A nanobody against an actinomycete transcriptional regulator

An arginine on one of the target's helices was the most distinctive residue of this site, offering both a positive charge and a long aliphatic stem. Nearby lay a phenylalanine, a glutamate and a glycine-containing loop. The target was a possible transcriptional regulator from Actinomycetes, perhaps a single domain of it, and the binder was a nanobody. All structures and binding outcomes were computational estimates, and none was measured.

Target sequence: MGGPSGVSERAFTRRFLREVGVSPAAWRLRARLLAAIPMLRSQPVTRVASTLGYASPAAFSFAFSREFGMAPSAAGRREDTHR

Starting nanobody: QVQLQESGGGLVQAGGSLRLSCAASGSTSGILATGWYRQAPGKQRELLASIASDGSTTYADSVKDRFTISRDNAKNTVYLQINSLKPEDTAVYYCNSAKRVSLFYLKDYWGQGTQVTVSS

Predicted structure:
């Protein structure tokens, strides 16, 4: 394999996967969707979707649901018990 | 491994309805969401609806008034009720399930598709 300088995207991905245990793409996807959780407590789904760069609120909601098993609206719901 | 089998497609006249089924078998624990997509000739595959493991649903704006997604957990089957069908709804309809296989990885499983053809 080549040395550190001139590292291709494939070589970086393999090293990242070996050292971190996940691909950079998988890591970025989960991190992006985790960042949505605090945002959803104070912003509507449409704004969170736009801020995180999703093509539509539906695309965001689907990605979020796939990641967490719940819709973004359920994650952002306020509870009166914590008023 | 998860296997998905779509059924319920066919030929129907405009204004009609169909109920599509997506039956899941195999190692289905860990499925977080199941969605329905369609692809017409020459077009990109489009997301129509999804149902998450907690039962919450998401719809594309283009179909939210006519399509309903639901699930029967006892049968491991997700349904898409498609009403007031139009010729432009003609497409192959696919289901997809996303399964958590590790902390960072989801695996997508796709069915082979079911043809829906709407005659004018």
């Amino acid at each position: 394999m080549g040395g550190p300088s001139g590292v291709s995207e494939r070589a970086f991905t393999r090293r990242f996967l070996r050292e971190v245990g996940v691909s950079p793409a998988a890591w970025r996807l989960r991190a992006r969707l985790l960042a949505a959780i605090p945002m959803l407590r104070s912003q509507p789904v449409t704004r969170v979707a736009s801020t995180l760069g999703y093509a539509s609120p539906a695309a965001f909601s689907f990605a979020f649901s796939r990641e967490f098993g719940m819709a973004p609206s359920a994650a952002g719901r306020r509870e009166d018990t914590h008023r | 491994q998860v296997q998905l089998q779509e059924s319920g497609g066919g030929l129907v006249q405009a204004g009609g309805s169909l109920r599509l089924s997506c039956a899941a078998s195999g190692s289905t624990s860990g499925i977080l969401a199941t969605g329905w997509y369609r692809q017409a000739p020459g077009k990109q595959r489009e997301l129509l609806a999804s149902i998450a493991s907690d039962g919450s649903t998401t719809y594309a704006d283009s179909v939210k008034d006519r399509f309903t997604i639901s699930r029967d957990n006892a049968k491991n089957t997700v349904y898409l009720q498609i009403n007031s069908l139009k010729p432009e709804d003609t497409a192959v309809y696919y289901c997809n399930s996303a399964k958590r296989v590790s902390l960072f990885y989801l695996k997508d499983y796709w069915g082979q598709g079911t043809q829906v053809t709407v005659s004018s």

Numbering runs sequentially along each chain rather than following an antibody scheme. The arginine, target Arg66, met the nanobody's CDR1 and CDR3 loops. Every replacement was in the nanobody, and each variant was compared with the parent sequence, meaning the best design up to that point.

The first variant was Ser50Asn/Thr58Ala/Leu103Tyr. In CDR2, Ser50 had rested on target Phe62 and Thr58 on target Ala58 and Ser61, while Leu103 in CDR3 grazed target Arg30. Predicted affinity decreased sharply. No reliable complex emerged, leaving no contacts to explain the loss.

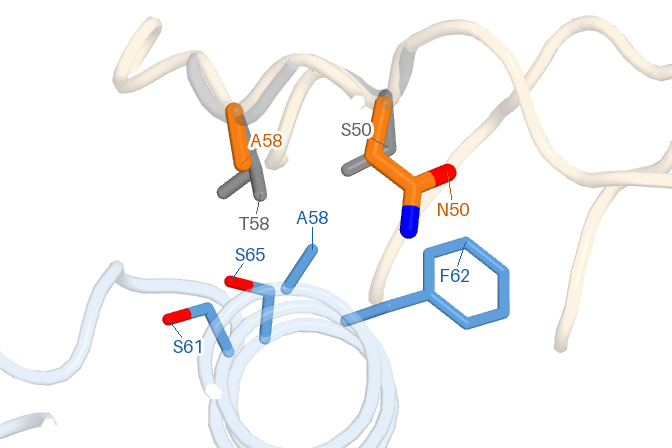
Thr58Ala and Ser50Asn overlaid on the parent pose near target Ser61 and Phe62, with old side chains gray, new ones orange and target residues blue. Throughout, dashed lines are the polar contacts of just the one model drawn; the text follows the consensus of the predictions, so the two can differ.

In Ser53Leu/Leu103Met/Tyr105Arg, Ser53 had hydrogen-bonded to the backbone of target Gly69, and Leu103 had brushed target Arg30. Tyr105 had covered target Val22 and Ala26 and bonded to the Ser23 backbone. The variant ranked worse. Leu53 bonded to Gly69 through its main chain and Met103 stayed marginal, but Arg105 scarcely reached Val22. Losing the ring over that nonpolar patch probably contributed.

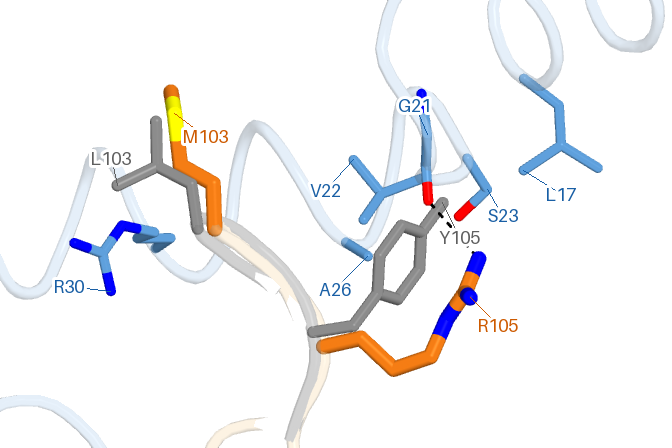
Tyr105Arg and Leu103Met near target Val22, Ser23, Ala26 and Arg30.

Ala52Leu/Arg100Asn/Phe104Arg altered CDR2 and CDR3. Ala52 had sat against target Gly69 and Met70, and Phe104 against target Val22, Trp27 and Arg30. Arg100, though close to the like charge of Arg30, had formed a salt bridge and backbone hydrogen bond with target Glu67. The replacements were predicted to impair binding severely, and the pose became uncertain. Removing the salt bridge and putting a cation on a largely nonpolar patch were both plausible causes.

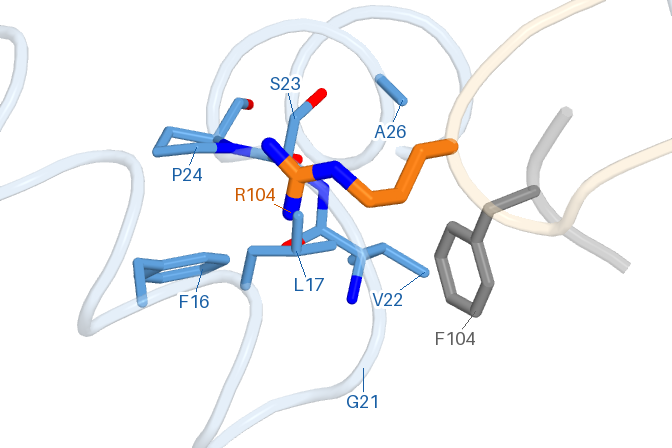
Phe104Arg overlaid on the parent pose near target Leu17, Val22 and Ala26.

Thr58Asn/Asn96Tyr/Arg100Gly changed the threonine on target Ala58 and Ser61, an asparagine just touching target Phe62 and Arg66, and the partner of target Glu67. It came out far behind in the prediction, with no dependable pose. Glycine could not supply the salt bridge and may also have loosened CDR3.

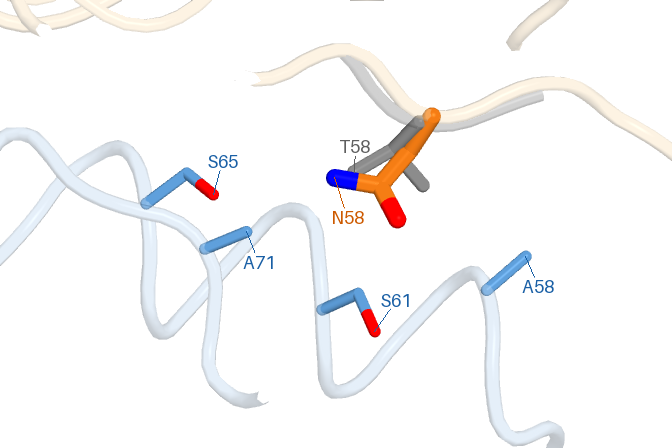
Thr58Asn overlaid on the parent pose near target Ala58, Ser61 and Ser65.

Ser50Asn/Leu103Tyr revisited the serine on target Phe62 and the leucine at the edge of target Arg30. Predicted affinity decreased. Asn50 still met Phe62, and Tyr103 lay against Arg30 and made a backbone hydrogen bond with it. These seemingly favorable contacts did not explain the decline.

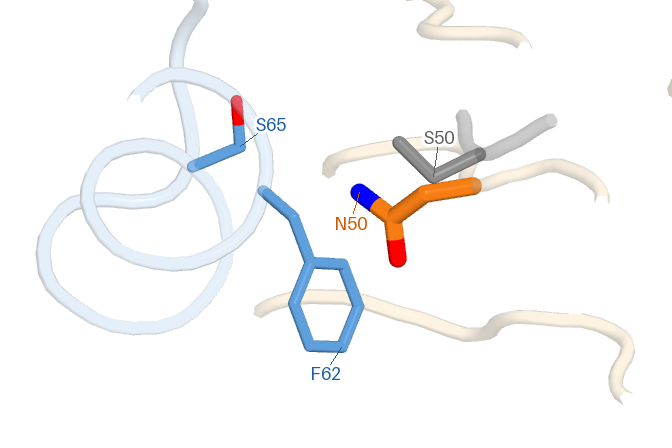
Ser50Asn beside target Phe62 and Ser65.

Ala52Leu/Ser53Arg/Leu106Val enlarged two residues at the target's Gly69–Met70 loop and shortened a leucine lying on target Arg66. It ranked much worse and could not be placed with confidence. The larger side chains may have crowded a close approach to the loop backbone.

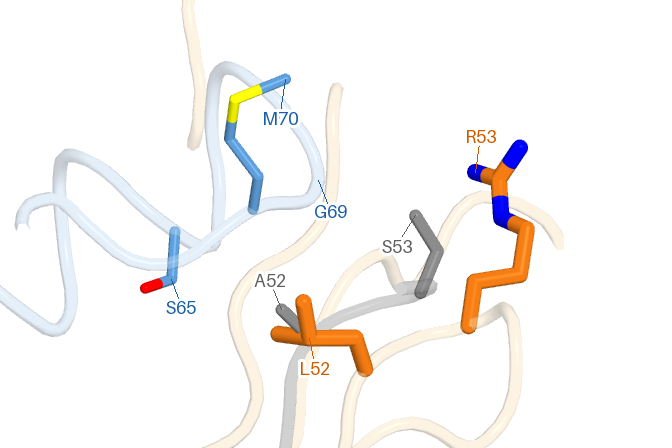
Ala52Leu and Ser53Arg near target Ser65, Gly69 and Met70.

Ser50Asn/Thr58Ala paired replacements of the serine on target Phe62 and the threonine on target Ala58 and Ser61. It was predicted to improve binding and became the parent sequence. The nanobody's Asn50 and Ala58 both contacted Phe62, while its framework Tyr37 lost touch with that ring. Asn96 gained a hydrogen bond to target Arg66, and Leu103 a backbone hydrogen bond to target Arg30, suggesting that the nanobody had settled differently. The first variant differed only by Tyr103, which was therefore unfavorable in that setting.

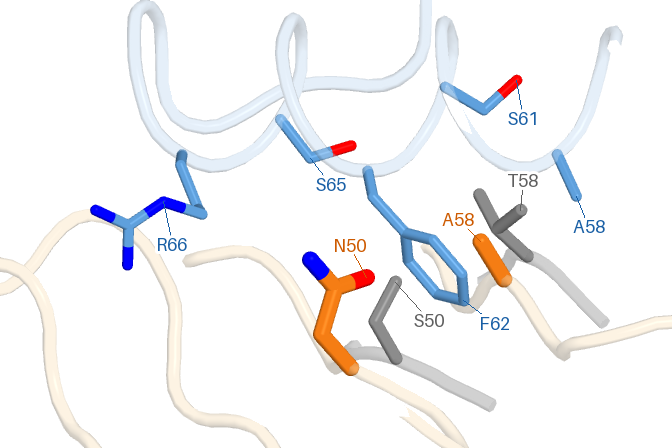
Thr58Ala and Ser50Asn near target Ser61, Phe62 and Arg66.

In Ala33Leu/Ser56Lys/Phe104Met, Ala33 of CDR1 had touched target Arg66, Ser56 had bonded to the backbone of target Ala71, and Phe104 had covered target Val22, Trp27 and Arg30. The variant fell far behind in the prediction and had no settled pose. Added bulk at the two small residues, or loss of the flat ring, could have been responsible.

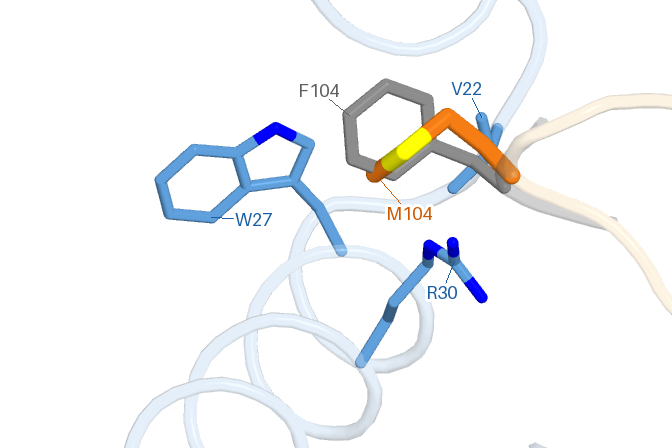
Phe104Met overlaid on the parent pose near target Val22, Trp27 and Arg30.

Ala33Ser/Asp54Thr changed the alanine on target Arg66 and an aspartate that lay on target Met70 and shared a main-chain hydrogen bond with Gly69. Predicted affinity dropped steeply. Both new residues kept those contacts, and Thr54 added a bond to the Gly69 backbone, but Ser56 lost its bond to target Ala71. CDR2 may have shifted, although the contacts hardly accounted for so large a loss.

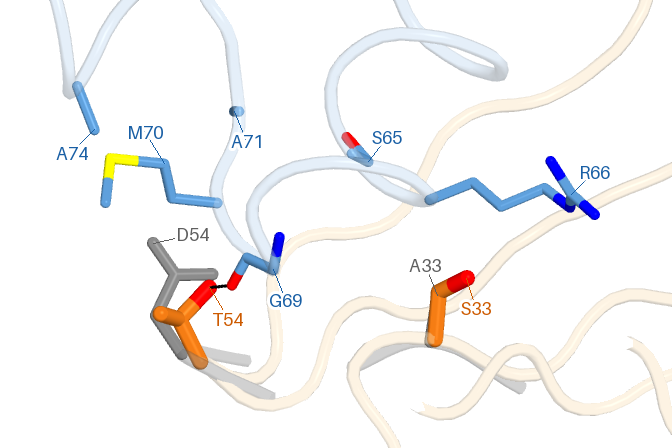
Asp54Thr and Ala33Ser near target Arg66, Gly69, Met70 and Ala71.

Asp54Asn/Arg100Asn/Asp108Ser neutralized the aspartate at target Gly69 and Met70, the arginine paired with target Glu67, and a CDR3 aspartate salt-bridged to target Arg66. It ranked far worse, without a credible pose. Neutral polar groups were probably poor substitutes for the complementary charges.

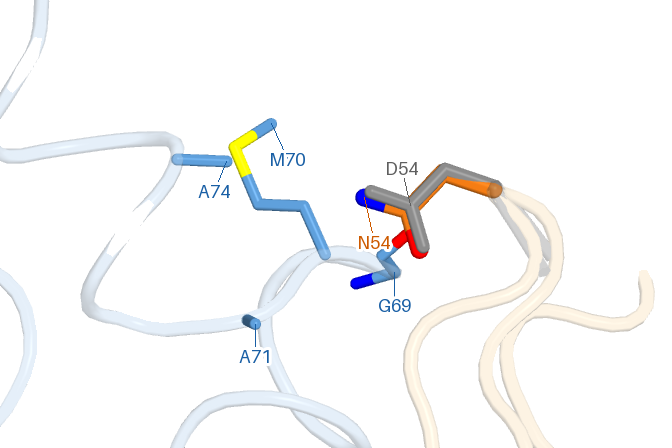
Asp54Asn overlaid on the parent pose near target Gly69, Met70 and Ala71.

Asn50Ser/Gly55Asp/Ala58Asp replaced both CDR2 residues on target Phe62 and a glycine with no lasting target contact. This was predicted to impair binding. Ser50 stayed on Phe62, Asp55 made no stable contact, and Asp58 met target Ser61 instead of the ring. Ala33 gained contact with target Phe62 and Ser65, Tyr37 returned to Phe62, and Asn96 lost its bond to target Arg66. The earlier resettling appeared largely undone.

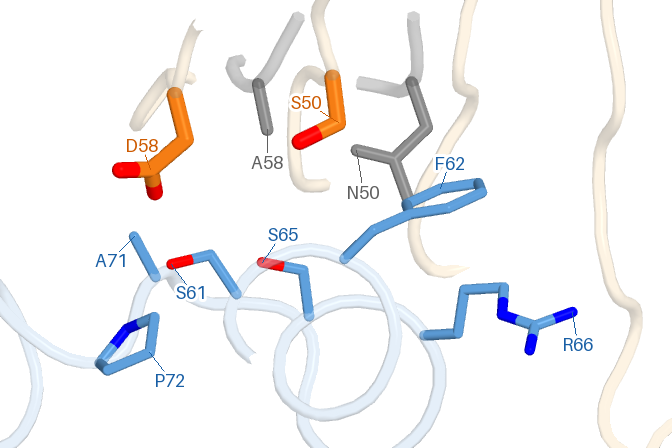
Ala58Asp and Asn50Ser near target Ser61, Phe62 and Ser65.

Arg100Tyr/Leu103Trp/Phe104Leu changed the CDR3 residues that had paired with target Glu67, made a backbone bond with target Arg30, and covered target Val22 and Trp27, respectively. Predicted affinity decreased greatly, and no trustworthy complex formed. New aromatic rings apparently could not compensate for the lost charge and phenylalanine.

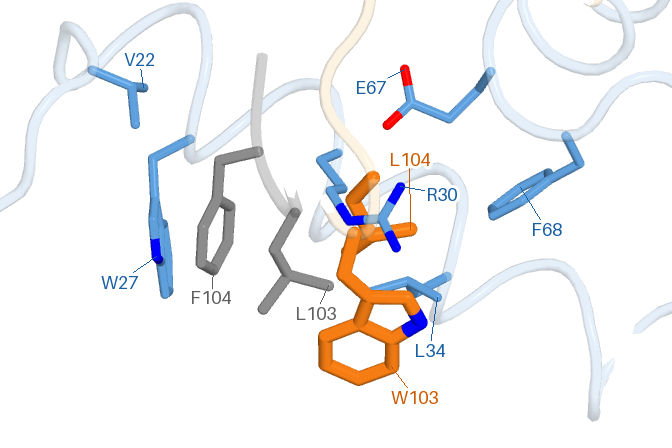
Phe104Leu and Leu103Trp overlaid on the parent pose near target Val22, Trp27 and Arg30.

Leu103Val/Asp108Lys shortened the leucine at target Arg30 and reversed the charge of the aspartate paired with target Arg66. The variant came out far behind in the prediction, its placement unresolved. Lysine would have faced a like charge, the likeliest explanation, though the valine's share was unknown.

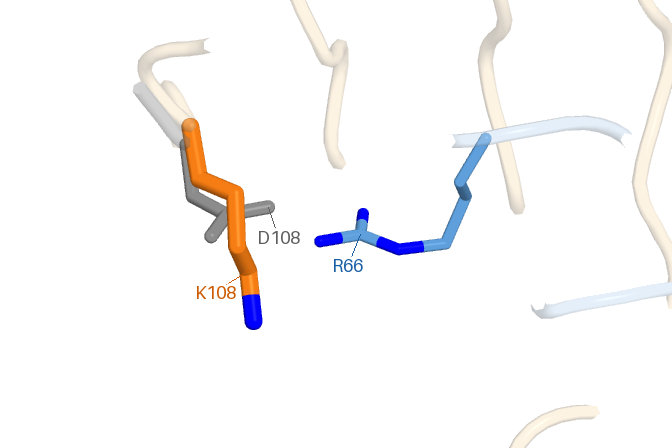
Asp108Lys overlaid on the parent pose beside target Arg66.

In Leu32Arg/Arg100Tyr/Phe104Tyr, Leu32 of CDR1 had leaned on target Arg66 and Gly69, Arg100 had paired with target Glu67, and Phe104 had spanned target Val22, Trp27 and Arg30. It ranked worse. Arg32 kept Gly69 and bonded to the Glu67 backbone but left Arg66. Tyr100 touched and hydrogen-bonded to Glu67, and Tyr104 retained only Val22. The new bonds probably did not repay the lost salt bridge and packing.

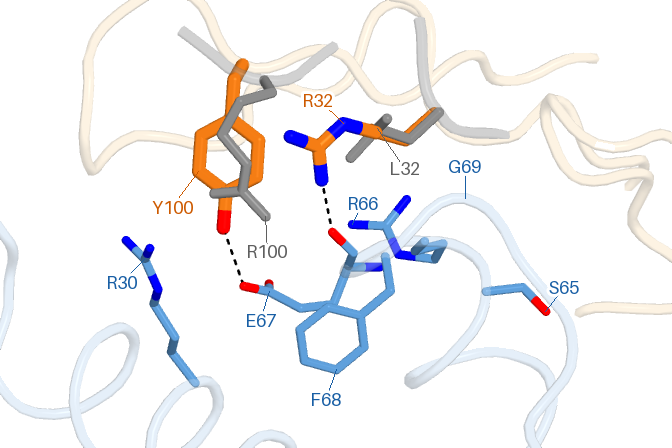
Leu32Arg and Arg100Tyr near target Arg30, Arg66, Glu67 and Gly69.

Ser53Val/Ser56Asn/Ala98Gly replaced the serines bonded to the backbones of target Gly69 and Ala71, along with a CDR3 alanine on target Arg66. A large decrease in affinity was predicted. Val53 and Asn56 still touched their partners but made no hydrogen bonds to them, and Gly98, Leu32 and Asn96 all loosened or lost their hold on Arg66. Ala33 and Tyr37 met target Phe62 as the nanobody's Ala58 left it. The serine hydroxyls may have helped hold the whole interface in register.

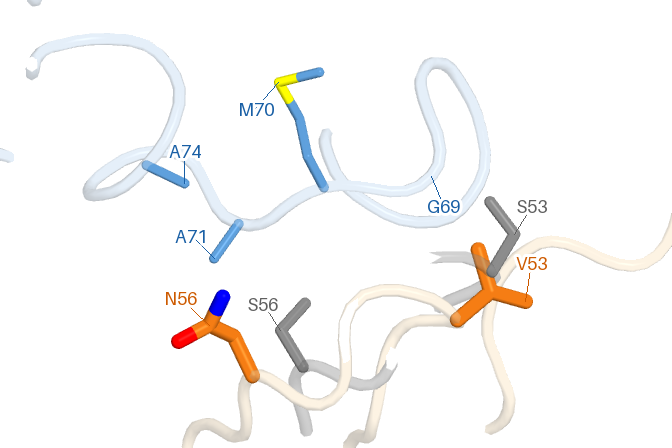
Ser56Asn and Ser53Val near target Gly69, Met70 and Ala71.

Ala52Asp/Leu103Ile/Phe104Arg changed the alanine on target Gly69 and Met70, the leucine at target Arg30, and the ring on target Val22, Trp27 and Arg30. It ranked much worse and yielded no convincing pose. Charges at two closely packed positions were probably costly to shield from water.

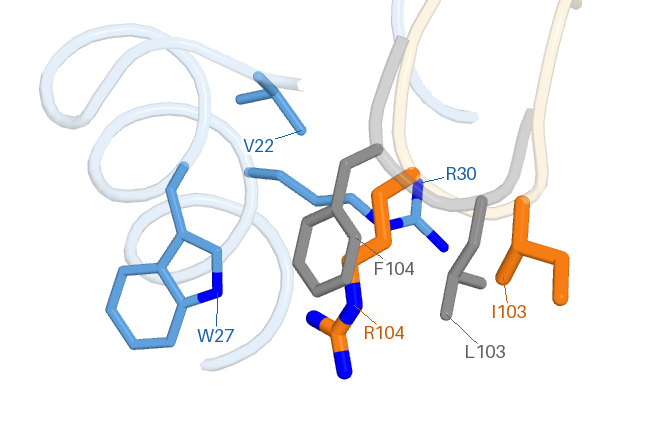
Phe104Arg and Leu103Ile overlaid on the parent pose near target Val22, Trp27 and Arg30.

Asn50His/Ser53Gly altered the asparagine on target Phe62 and the serine bonded to target Gly69. The pair was predicted to impair binding greatly. His50 contacted target Ser61 and Phe62 and bonded to Ser65, while Gly53 bonded to Gly69 through its main chain. Ala33 reached Ser65, and Tyr37 again replaced the nanobody's Ala58 on Phe62. The larger ring may have displaced CDR2, or glycine may have made it too flexible.

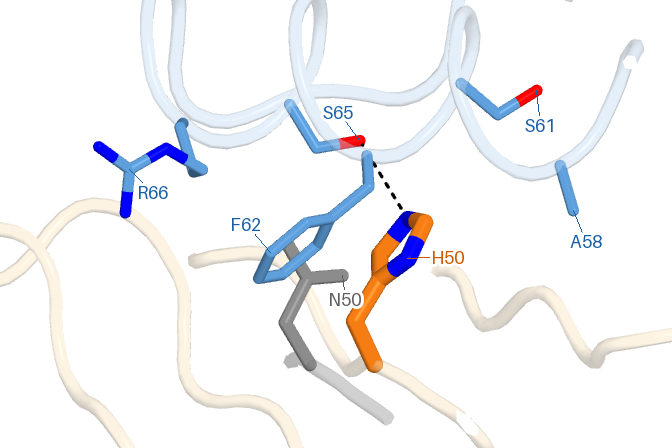
Asn50His near target Ser61, Phe62 and Ser65.

Arg100Leu/Leu106Ile/Asp108Val put aliphatic residues in place of the charged partners of target Glu67 and Arg66 and reshaped the leucine on Arg66. Predicted affinity fell heavily, and the pose was indeterminate. Both target charges had presumably been left unpaired.

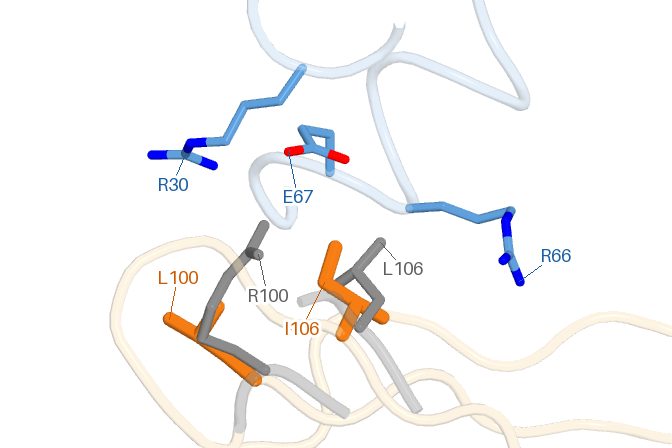
Leu106Ile and Arg100Leu overlaid on the parent pose near target Arg30, Arg66 and Glu67.

Ser29Phe/Leu32Asn/Leu103Tyr changed a CDR1 serine with no persistent target contact, the leucine on target Arg66 and Gly69, and the leucine with a backbone bond to target Arg30. It came out ahead in the prediction, and all three replacements were kept. Asn32 preserved the packing and added hydrogen bonds to the backbones of target Arg66 and Glu67. Tyr103 kept its bond and lay against Arg30, while Phe29 made no lasting contact. An amide plausibly suited the exposed backbone at the helix end. Only the CDR1 pair separated this design from the poorly ranked first variant, so the effect of Tyr103 seemed to depend on context.

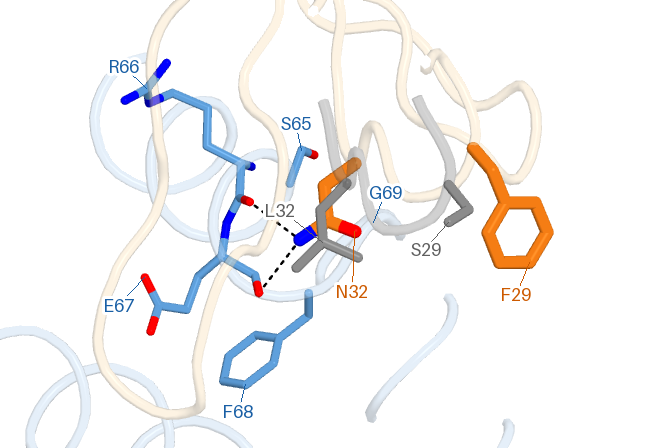
Leu32Asn and Ser29Phe near target Arg66, Glu67 and Gly69.

This design, Ser29Phe/Leu32Asn/Ser50Asn/Thr58Ala/Leu103Tyr relative to the start, was the best overall. It ranked far better than the starting nanobody, although its predicted interface was only moderately confident.

Final nanobody: QVQLQESGGGLVQAGGSLRLSCAASGSTFGINATGWYRQAPGKQRELLANIASDGSTAYADSVKDRFTISRDNAKNTVYLQINSLKPEDTAVYYCNSAKRVSYFYLKDYWGQGTQVTVSS

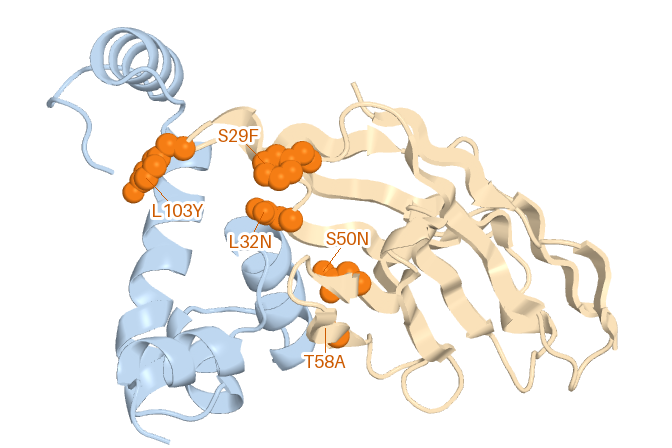
The final complex, with the target pale blue, the nanobody pale orange and side chains that differ from the start as orange spheres.

Because replacements always came in groups, the preferences at single positions remained inferences. The predictions favored a binder that surrounded target Arg66, with an acid at position 108, hydrogen bonds from Asn32 and Asn96, and packing from Ala33, Ala98 and Leu106. Target Glu67 called for the positive charge of Arg100, and the patch of target Val22, Ala26, Trp27 and Arg30 for the rings of Phe104 and Tyr105. Along target Gly69 to Ala71, the favored residues were small and mostly polar: Ala52, Ser53, Asp54 and Ser56. Target Phe62 was best met by the nanobody's Asn50 and Ala58 together, beside framework Leu47, and Tyr103 was favored only alongside the CDR1 replacements.

The predictions disfavored variants that removed either salt bridge, replaced the rings at nanobody positions 104 or 105, put bulk or charge at position 52, or gave up the CDR2 serines at 53 and 56. New hydrogen bonds alone did not ensure a better predicted rank, and the favored designs added them while keeping these anchors in place.